# Designing a minibinder for a stress-response A/B barrel protein

A site that mixes charged and nonpolar side chains poses a double problem: a binder must cover the hydrocarbon without stranding charges away from water or a partner. The target here, a stress-response A/B barrel domain-containing protein from Pseudomonadota, presents such a surface across its helices and strands.

Target sequence: MAGDKHMWVRVAYWLGKPKDGVEEEFVHGVNTIVIPGLQALPGVLGAEALWPCQSEDNAPDVYGLIHVHFNSAADIDDMLASPERTAFREKIVGVVELFEGRLSHVNYEVAA

Starting minibinder sequence: SSELLVLARKAIAFLERLEKEGKEAFTEENRKFLESLLEEAEELGEFKLADILEFARAVFRKKEAGRIREVREEVEEYLERREEEEEEEEQ

Backbone model:
Amino acid sequence: MAGDKHMWVRVAYWLGKPKDGVEEEFVHGVNTIVIPGLQALPGVLGAEALWPCQSEDNAPDVYGLIHVHFNSAADIDDMLASPERTAFREKIVGVVELFEGRLSHVNYEVAA
Amino acid sequence: SSELLVLARKAIAFLERLEKEGKEAFTEENRKFLESLLEEAEELGEFKLADILEFARAVFRKKEAGRIREVREEVEEYLERREEEEEEEEQ
């Protein structure tokens, strides 16, 4: 059964936008290549992409999010230092290159 | 562009120094410097270099001195590939 205490979520923020003419290709690539690749990494309990559909007027300028779930901060570091992550990085280059901007990360501890 | 090459070279020099320091490399001063490199890569929007520096941070937090070489080699490969791309784009 999945853990329920001291869960952690690593969040990636897509800051910017896809290059002209490839928005659908970018979103598709994240959904079908990046997310399944993340789900296969060691220690990952789950991963999902979040795409804004109903943004309020003052919404931050974030194109989308990726959430990756872990049992602990140490598990995040283990994943990031793993050979599986190296292979994953090479697999997703073609998707990431479709985006013009930054991918910024914050690791969150889930409170209560 | 040239800012990414400078950053990559700075990272390599730093990692080479950490390799020489060995187990003594895992100081607060070195941690802060590593964080500054990562912040810079993220501000420049370079996903590949930022991802390698996150690998570095994981190695640092785990205090795995023997793996610092692996991180440096990845940055060196990044630098070589980037330099080749810059040369191909110039007239």

Every structure and outcome below is a computed prediction, with no measurement of affinity behind it. Each variant is made from the best design so far and compared with it, and an edit is retained only if the modelled interface improves.

## 1. p.Glu43Ala

This edit removes a carboxylate from binder helix 2. The starting design has no reliable placement on the target, so Glu43 has no assignable partner. The modelled interface is essentially unchanged, the placement remains uncertain, and the edit is dropped.

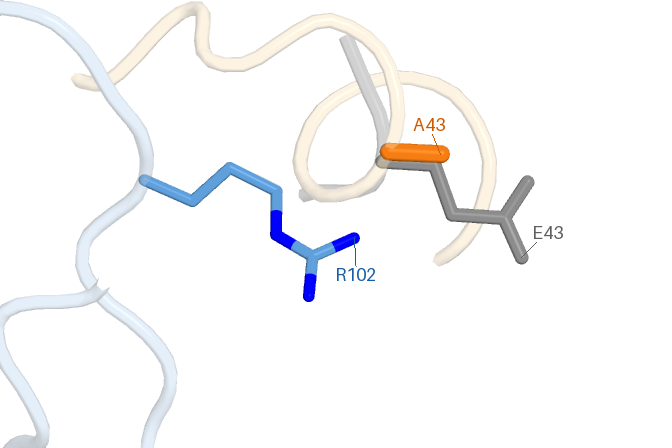
The p.Glu43Ala edit, with the old side chain in gray, the new one in orange and target Arg102 in blue. The close-ups each come from a single predicted structure, whose polar contacts are dashed; the discussion ignores those that don't recur across predictions.

## 2. p.Arg67Trp

In binder helix 4, a bulky indole replaces Arg67, whose contacts are likewise unknown. The modelled interface deteriorates. Trp67 cannot be placed with confidence, so lost charge and added bulk are both possible causes.

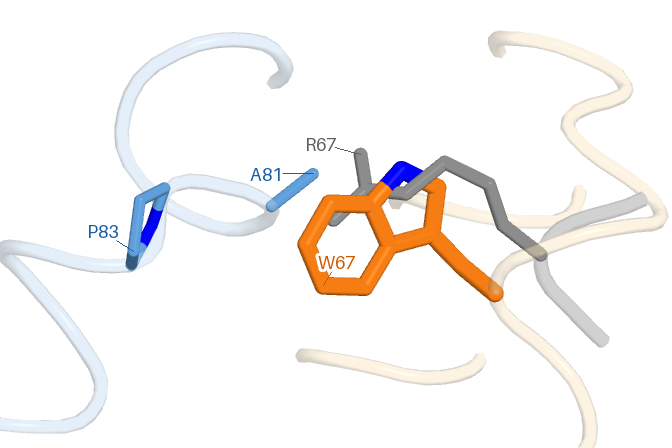
The p.Arg67Trp edit with target Ala81 and Pro83.

## 3. p.Glu74Trp

Tryptophan replaces Glu74, another helix 4 residue without an established partner. The result is a deterioration of the modelled interface, and no dependable contacts emerge to explain it.

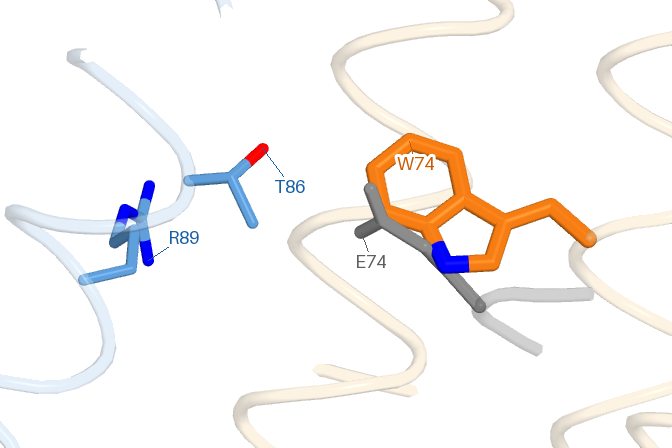
The p.Glu74Trp edit with target Thr86 and Arg89.

## 4. p.Phe47Glu

Binder Phe47, in helix 3 and with undefined contacts, exchanges its ring for a carboxylate. Here the modelled interface deteriorates. The pose stays unresolved, although a charge is generally costlier to bury than a ring.

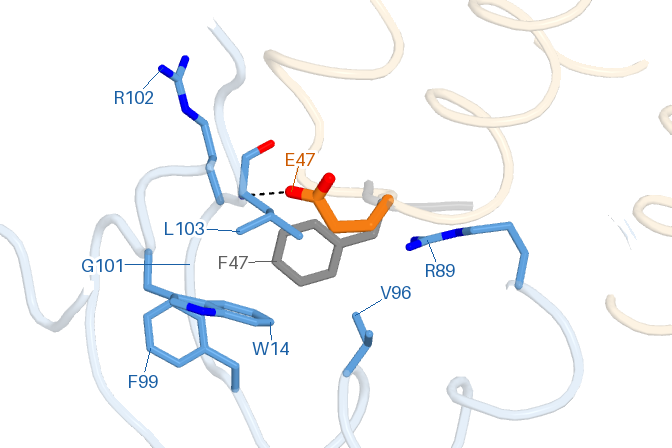
The p.Phe47Glu edit with target residues including Arg89, Val96 and Leu103.

## 5. p.Ala58Ile

This edit enlarges Ala58 of binder helix 3, whose target neighbours are uncertain. Relative to the start, the modelled interface deteriorates. Crowding by the branched side chain is conceivable, but no trustworthy pose confirms it.

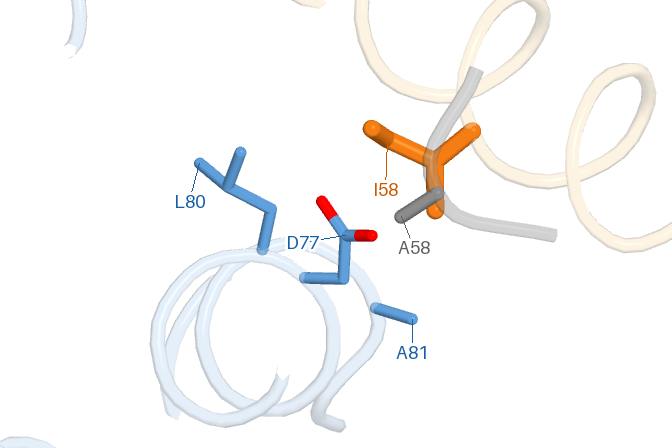
The p.Ala58Ile edit with target Asp77, Leu80 and Ala81.

## 6. p.Asp51Val

Valine replaces Asp51, a helix 3 acid with no assigned partner. The modelled interface deteriorates, and the binder's placement remains doubtful. Either the missing charge or valine's modest helix propensity could contribute.

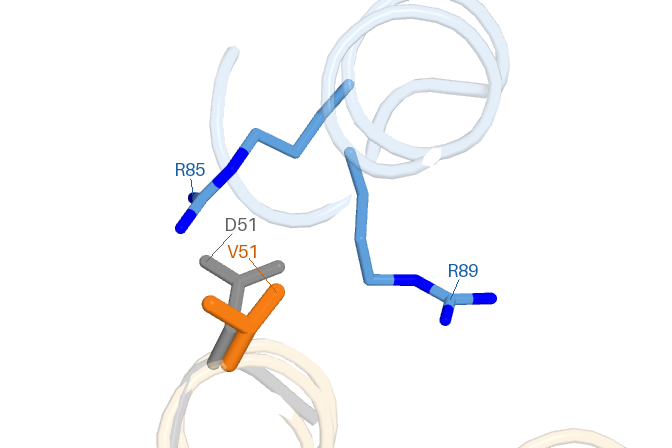
The p.Asp51Val edit with target Arg85 and Arg89.

## 7. p.Glu74Lys

The charge of binder Glu74, still without defined contacts, is reversed. As with tryptophan, the modelled interface deteriorates and no clear pose forms. Both substitutions remove the carboxylate, suggesting that it is useful here.

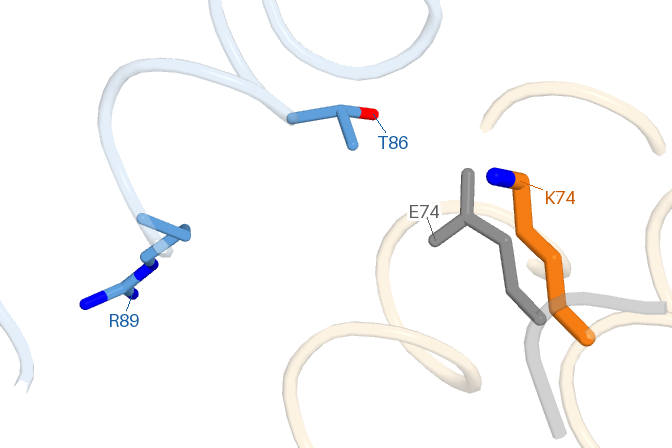
The p.Glu74Lys edit with target Thr86 and Arg89.

## 8. p.Glu54Lys

The same reversal is applied to Glu54 in binder helix 3, whose partners are undetermined. Deterioration of the modelled interface follows. Lys54 has no reliable contacts, though a cation may be unwelcome near the target's arginines.

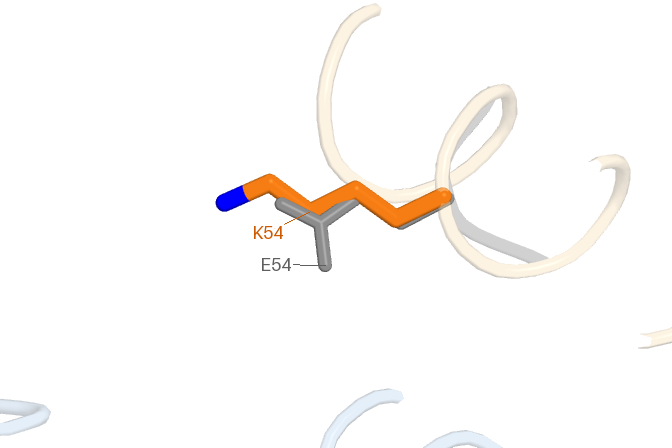
The p.Glu54Lys edit, with the old binder overlaid on the new pose and no target residue close enough to draw.

## 9. p.Ala58Ser

Serine adds a hydroxyl to binder Ala58, whose surroundings remain undefined. With this addition the modelled interface deteriorates. The pose is again uncertain, but serine is small, so bulk alone seems an incomplete explanation at this position.

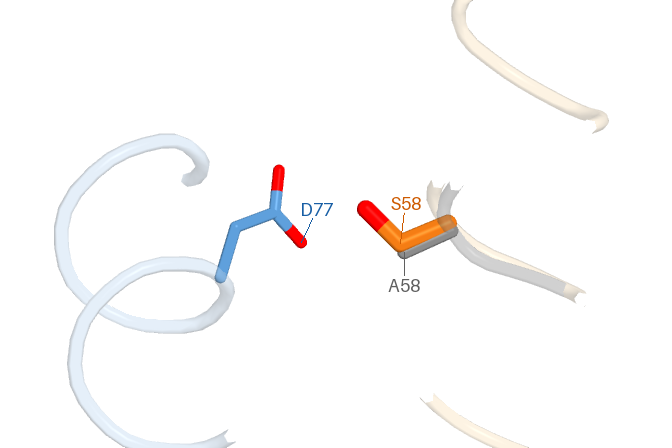
The p.Ala58Ser edit with target Asp77, the old binder overlaid on the new pose.

## 10. p.Leu49Phe

Leu49 of binder helix 3, with no known target contact, becomes aromatic. The modelled interface deteriorates. Without a credible pose, the cause remains open.

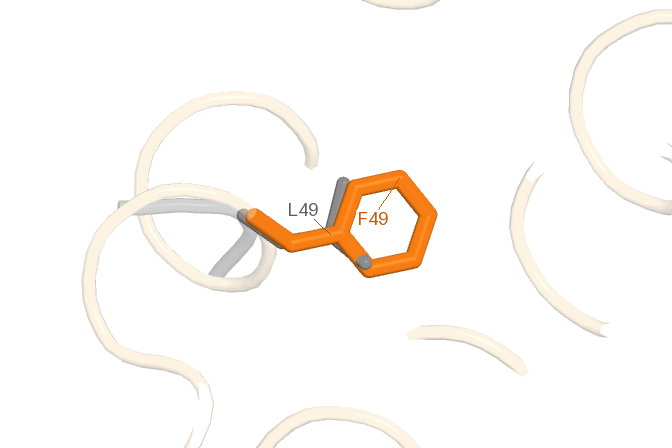
The p.Leu49Phe edit, with no target residue near enough to draw.

## 11. p.Ala58Asn

Binder Ala58, still lacking assigned partners, receives a polar amide. Once more the modelled interface deteriorates, with no settled placement. Taken together, the substitutions suggest that this position prefers a small, nonpolar, helix-favoring residue.

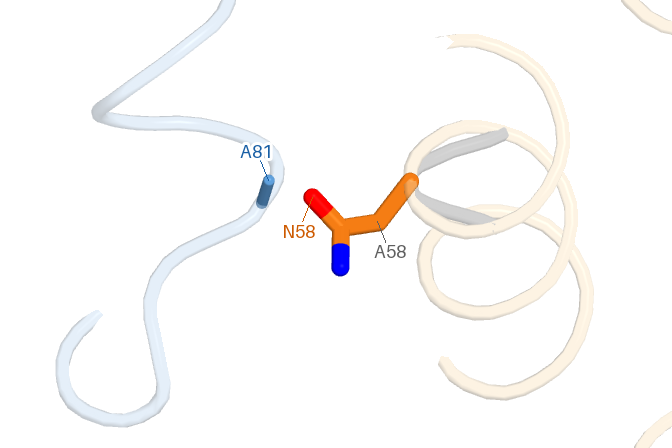
The p.Ala58Asn edit with target Ala81, the old binder overlaid on the new pose.

## 12. p.Lys48Glu

Lys48 in binder helix 3, whose contacts are unresolved, becomes an acid. The modelled interface improves greatly, and this variant becomes the best design so far.

The binder now adopts a defined pose, yet Glu48 only grazes target Arg89. So light a contact hardly explains the gain. More plausibly, the reversal relieves repulsion from this arginine and lets neighbouring binder residues settle against the target.

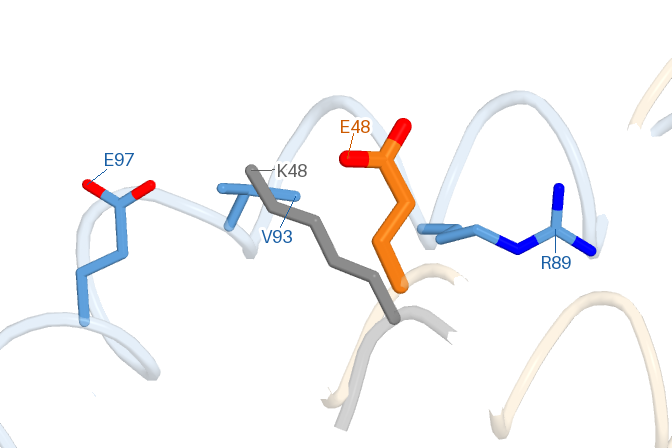
The p.Lys48Glu edit with target Arg89, Val93 and Glu97.

## 13. p.Phe55Lys

In the design carrying Glu48, lysine replaces Phe55, a helix 3 residue that rests against target Ala81. The modelled interface deteriorates sharply. The defined pose is lost, probably because a flexible, charged side chain covers alanine's methyl group less well than a ring does.

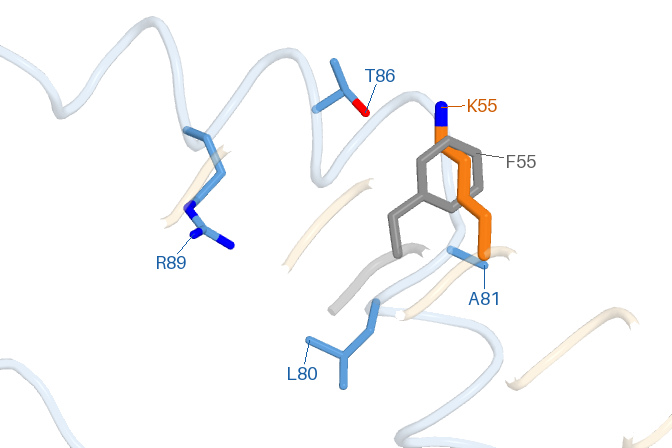
The p.Phe55Lys edit with target Leu80, Ala81, Thr86 and Arg89.

## 14. p.Arg61Trp

Arg61 of binder helix 3, which forms a salt bridge with target Asp77, becomes tryptophan. A large deterioration of the modelled interface results, and the binder can no longer be placed reliably. A neutral indole cannot preserve the ion pair, which may anchor this end of the helix.

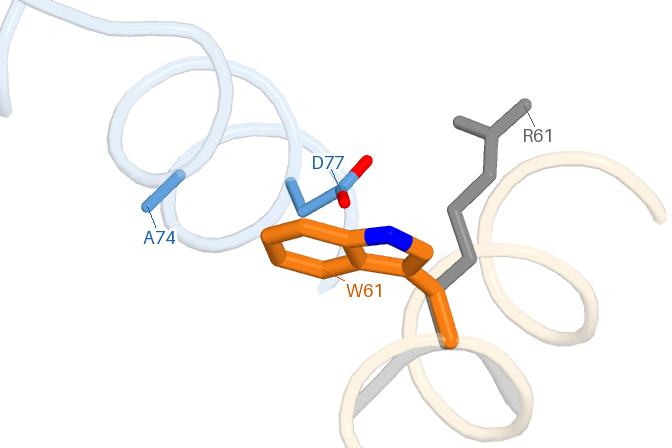
The p.Arg61Trp edit with target Ala74 and Asp77, the variant overlaid on the earlier design's pose.

## 15. p.Asp51Pro

Proline replaces binder Asp51, which forms salt bridges with target Arg85 and Arg89 and lies against the latter. The modelled interface deteriorates severely.

Pro51 still touches Arg89 and makes a backbone hydrogen bond to Arg85, but its position's salt bridges are gone. Binder Phe47 leaves target Arg89 and Ile92 for Arg102, while binder Glu54 pairs with target Arg85 and binder Ala58 meets target Leu80. These new contacts apparently cannot offset the lost charge and proline's tendency to distort helices. The valine result also fits a need for the carboxylate.

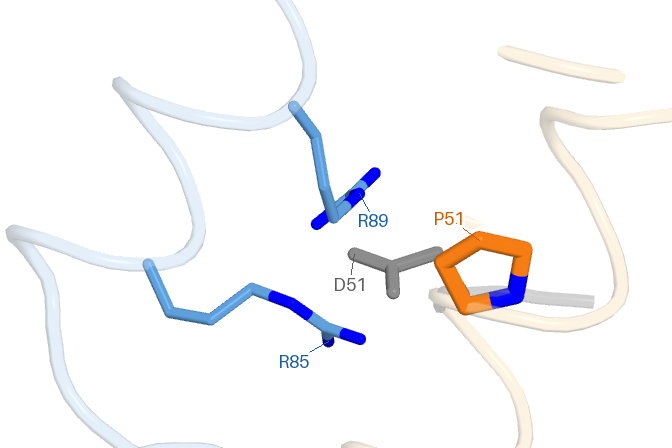
The p.Asp51Pro edit with target Arg85 and Arg89.

## 16. p.Gly45Tyr

Gly45, in the loop before binder helix 3, brushes target Gly101 and is changed to tyrosine. The modelled interface deteriorates markedly, leaving no dependable pose. The ring may lack room, or the loop may need a backbone conformation that favors glycine.

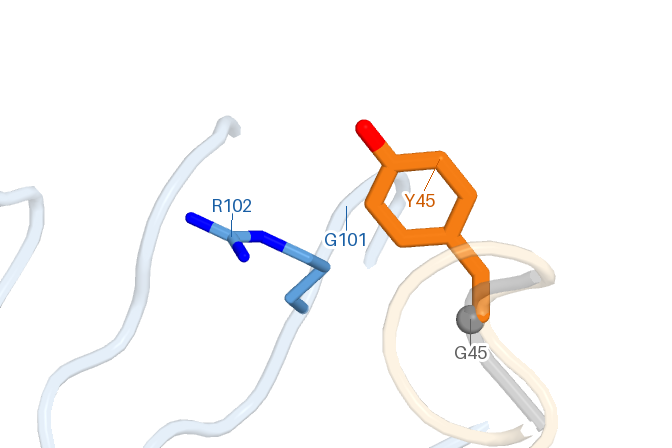
The p.Gly45Tyr edit with target Gly101 and Arg102, the variant overlaid on the earlier design's pose.

## 17. p.Phe26Gln

Glutamine replaces Phe26, a binder loop residue with no persistent target contact. The modelled interface improves, and the edit joins Glu48 in the best design so far.

Gln26 makes no lasting contact either. However, Glu42 in binder helix 2 now lies against target Arg102 and Ser104 and hydrogen-bonds to the serine. The benefit therefore seems indirect, perhaps arising from a shift in how the loop positions that helix.

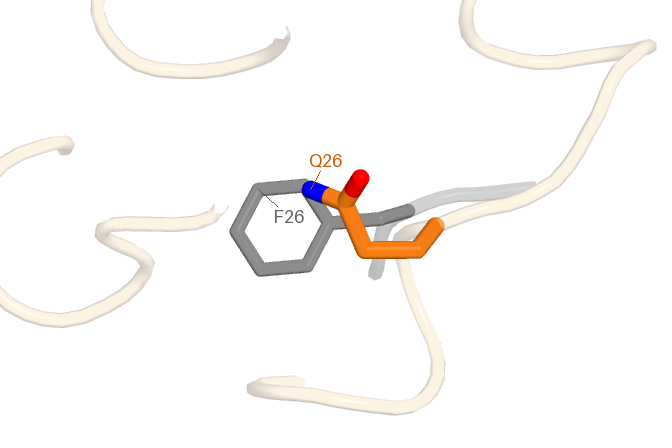
The p.Phe26Gln edit, with no target residue within drawing distance.

## 18. p.Phe55Lys

With Gln26 present, binder Phe55 still covers target Ala81 and is again changed to lysine. The modelled interface deteriorates steeply, and the placement becomes uncertain. The added Glu42 contacts appear unable to substitute for this nonpolar packing.

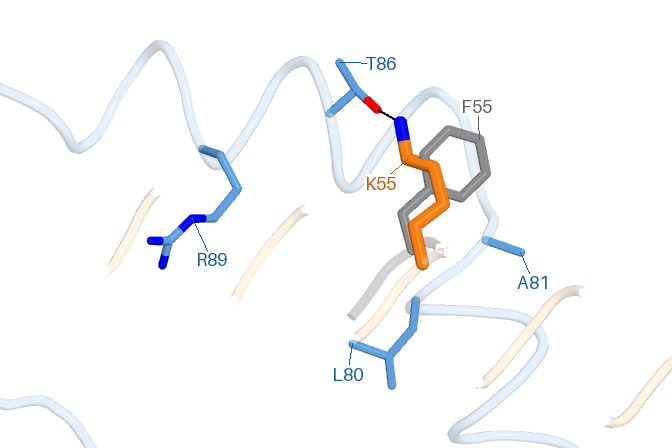
The p.Phe55Lys edit with target Leu80, Ala81, Thr86 and Arg89.

## 19. p.Ala58Ile

Isoleucine replaces binder Ala58, which now sits against target Asp77 and Leu80. The modelled interface deteriorates greatly.

Ile58 keeps those neighbours and also reaches target Ala81. Binder Glu54 gains packing against target Leu80, as does binder Glu74 against target Thr86. Yet binder Glu42 loses its contacts with target Arg102 and Ser104, and binder Glu77 approaches the like charge of target Glu90. The larger side chain probably levers the binder into a poorer orientation, consistent with alanine outperforming every replacement tried here.

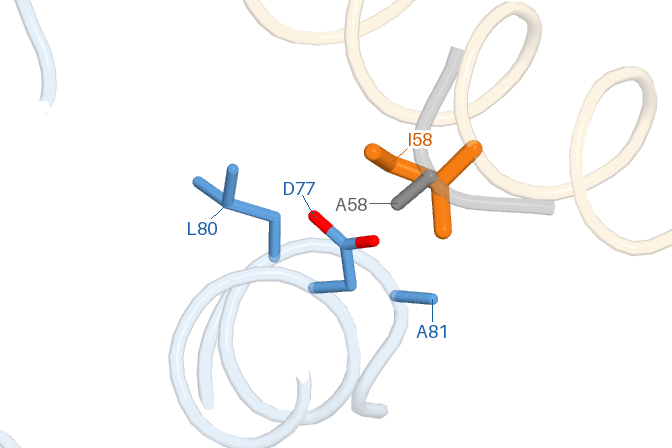
The p.Ala58Ile edit with target Asp77, Leu80 and Ala81.

## The resulting design and the demands of the site

The best design overall is p.Phe26Gln + p.Lys48Glu, whose modelled interface is greatly improved over the start and predicted with confidence.

Final sequence: SSELLVLARKAIAFLERLEKEGKEAQTEENRKFLESLLEEAEELGEFELADILEFARAVFRKKEAGRIREVREEVEEYLERREEEEEEEEQ

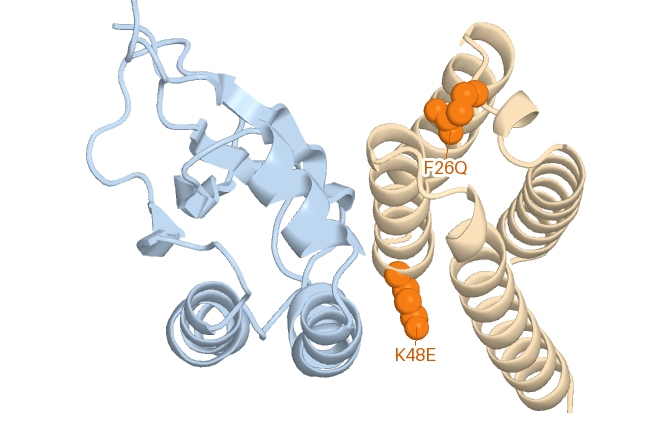
The final complex, with the target in pale blue, the binder in pale orange and side chains that differ from the start as orange spheres.

The predictions favor an interface carried by binder helix 3, with charges that complement those of the target. Acids suit the basic region: binder Glu48 lies against target Arg89, Asp51 bridges target Arg85 and Arg89, and Glu54 pairs with target Arg10 while hydrogen-bonding to His105. Further along, bases suit the acidic region, where binder Arg61 and Lys62 pair with target Asp77 and Asp78, respectively.

Nonpolar side chains are favored among these charges. Binder Phe47 covers target Arg89, Ile92, Val96 and Leu103, while binder Ile52 meets Arg89. Binder Phe55 rests on target Ala81, and the small Ala58 fits against target Asp77 and Leu80.

The flanking helices add polar support. Binder Glu42 hydrogen-bonds to target Ser104, and binder Arg67 to the backbone of target Ala81, while binder Glu74 engages target Thr86 and Arg89. Away from the interface, glutamine is preferred to phenylalanine at binder position 26.

On the binder, the predictions argue against lysine at positions 48, 54, 55 and 74, removal of the Phe47 ring or the Asp51 carboxylate, and tryptophan in place of Arg61, Arg67 or Glu74. They also favor keeping Gly45 and Ala58 as small as they are.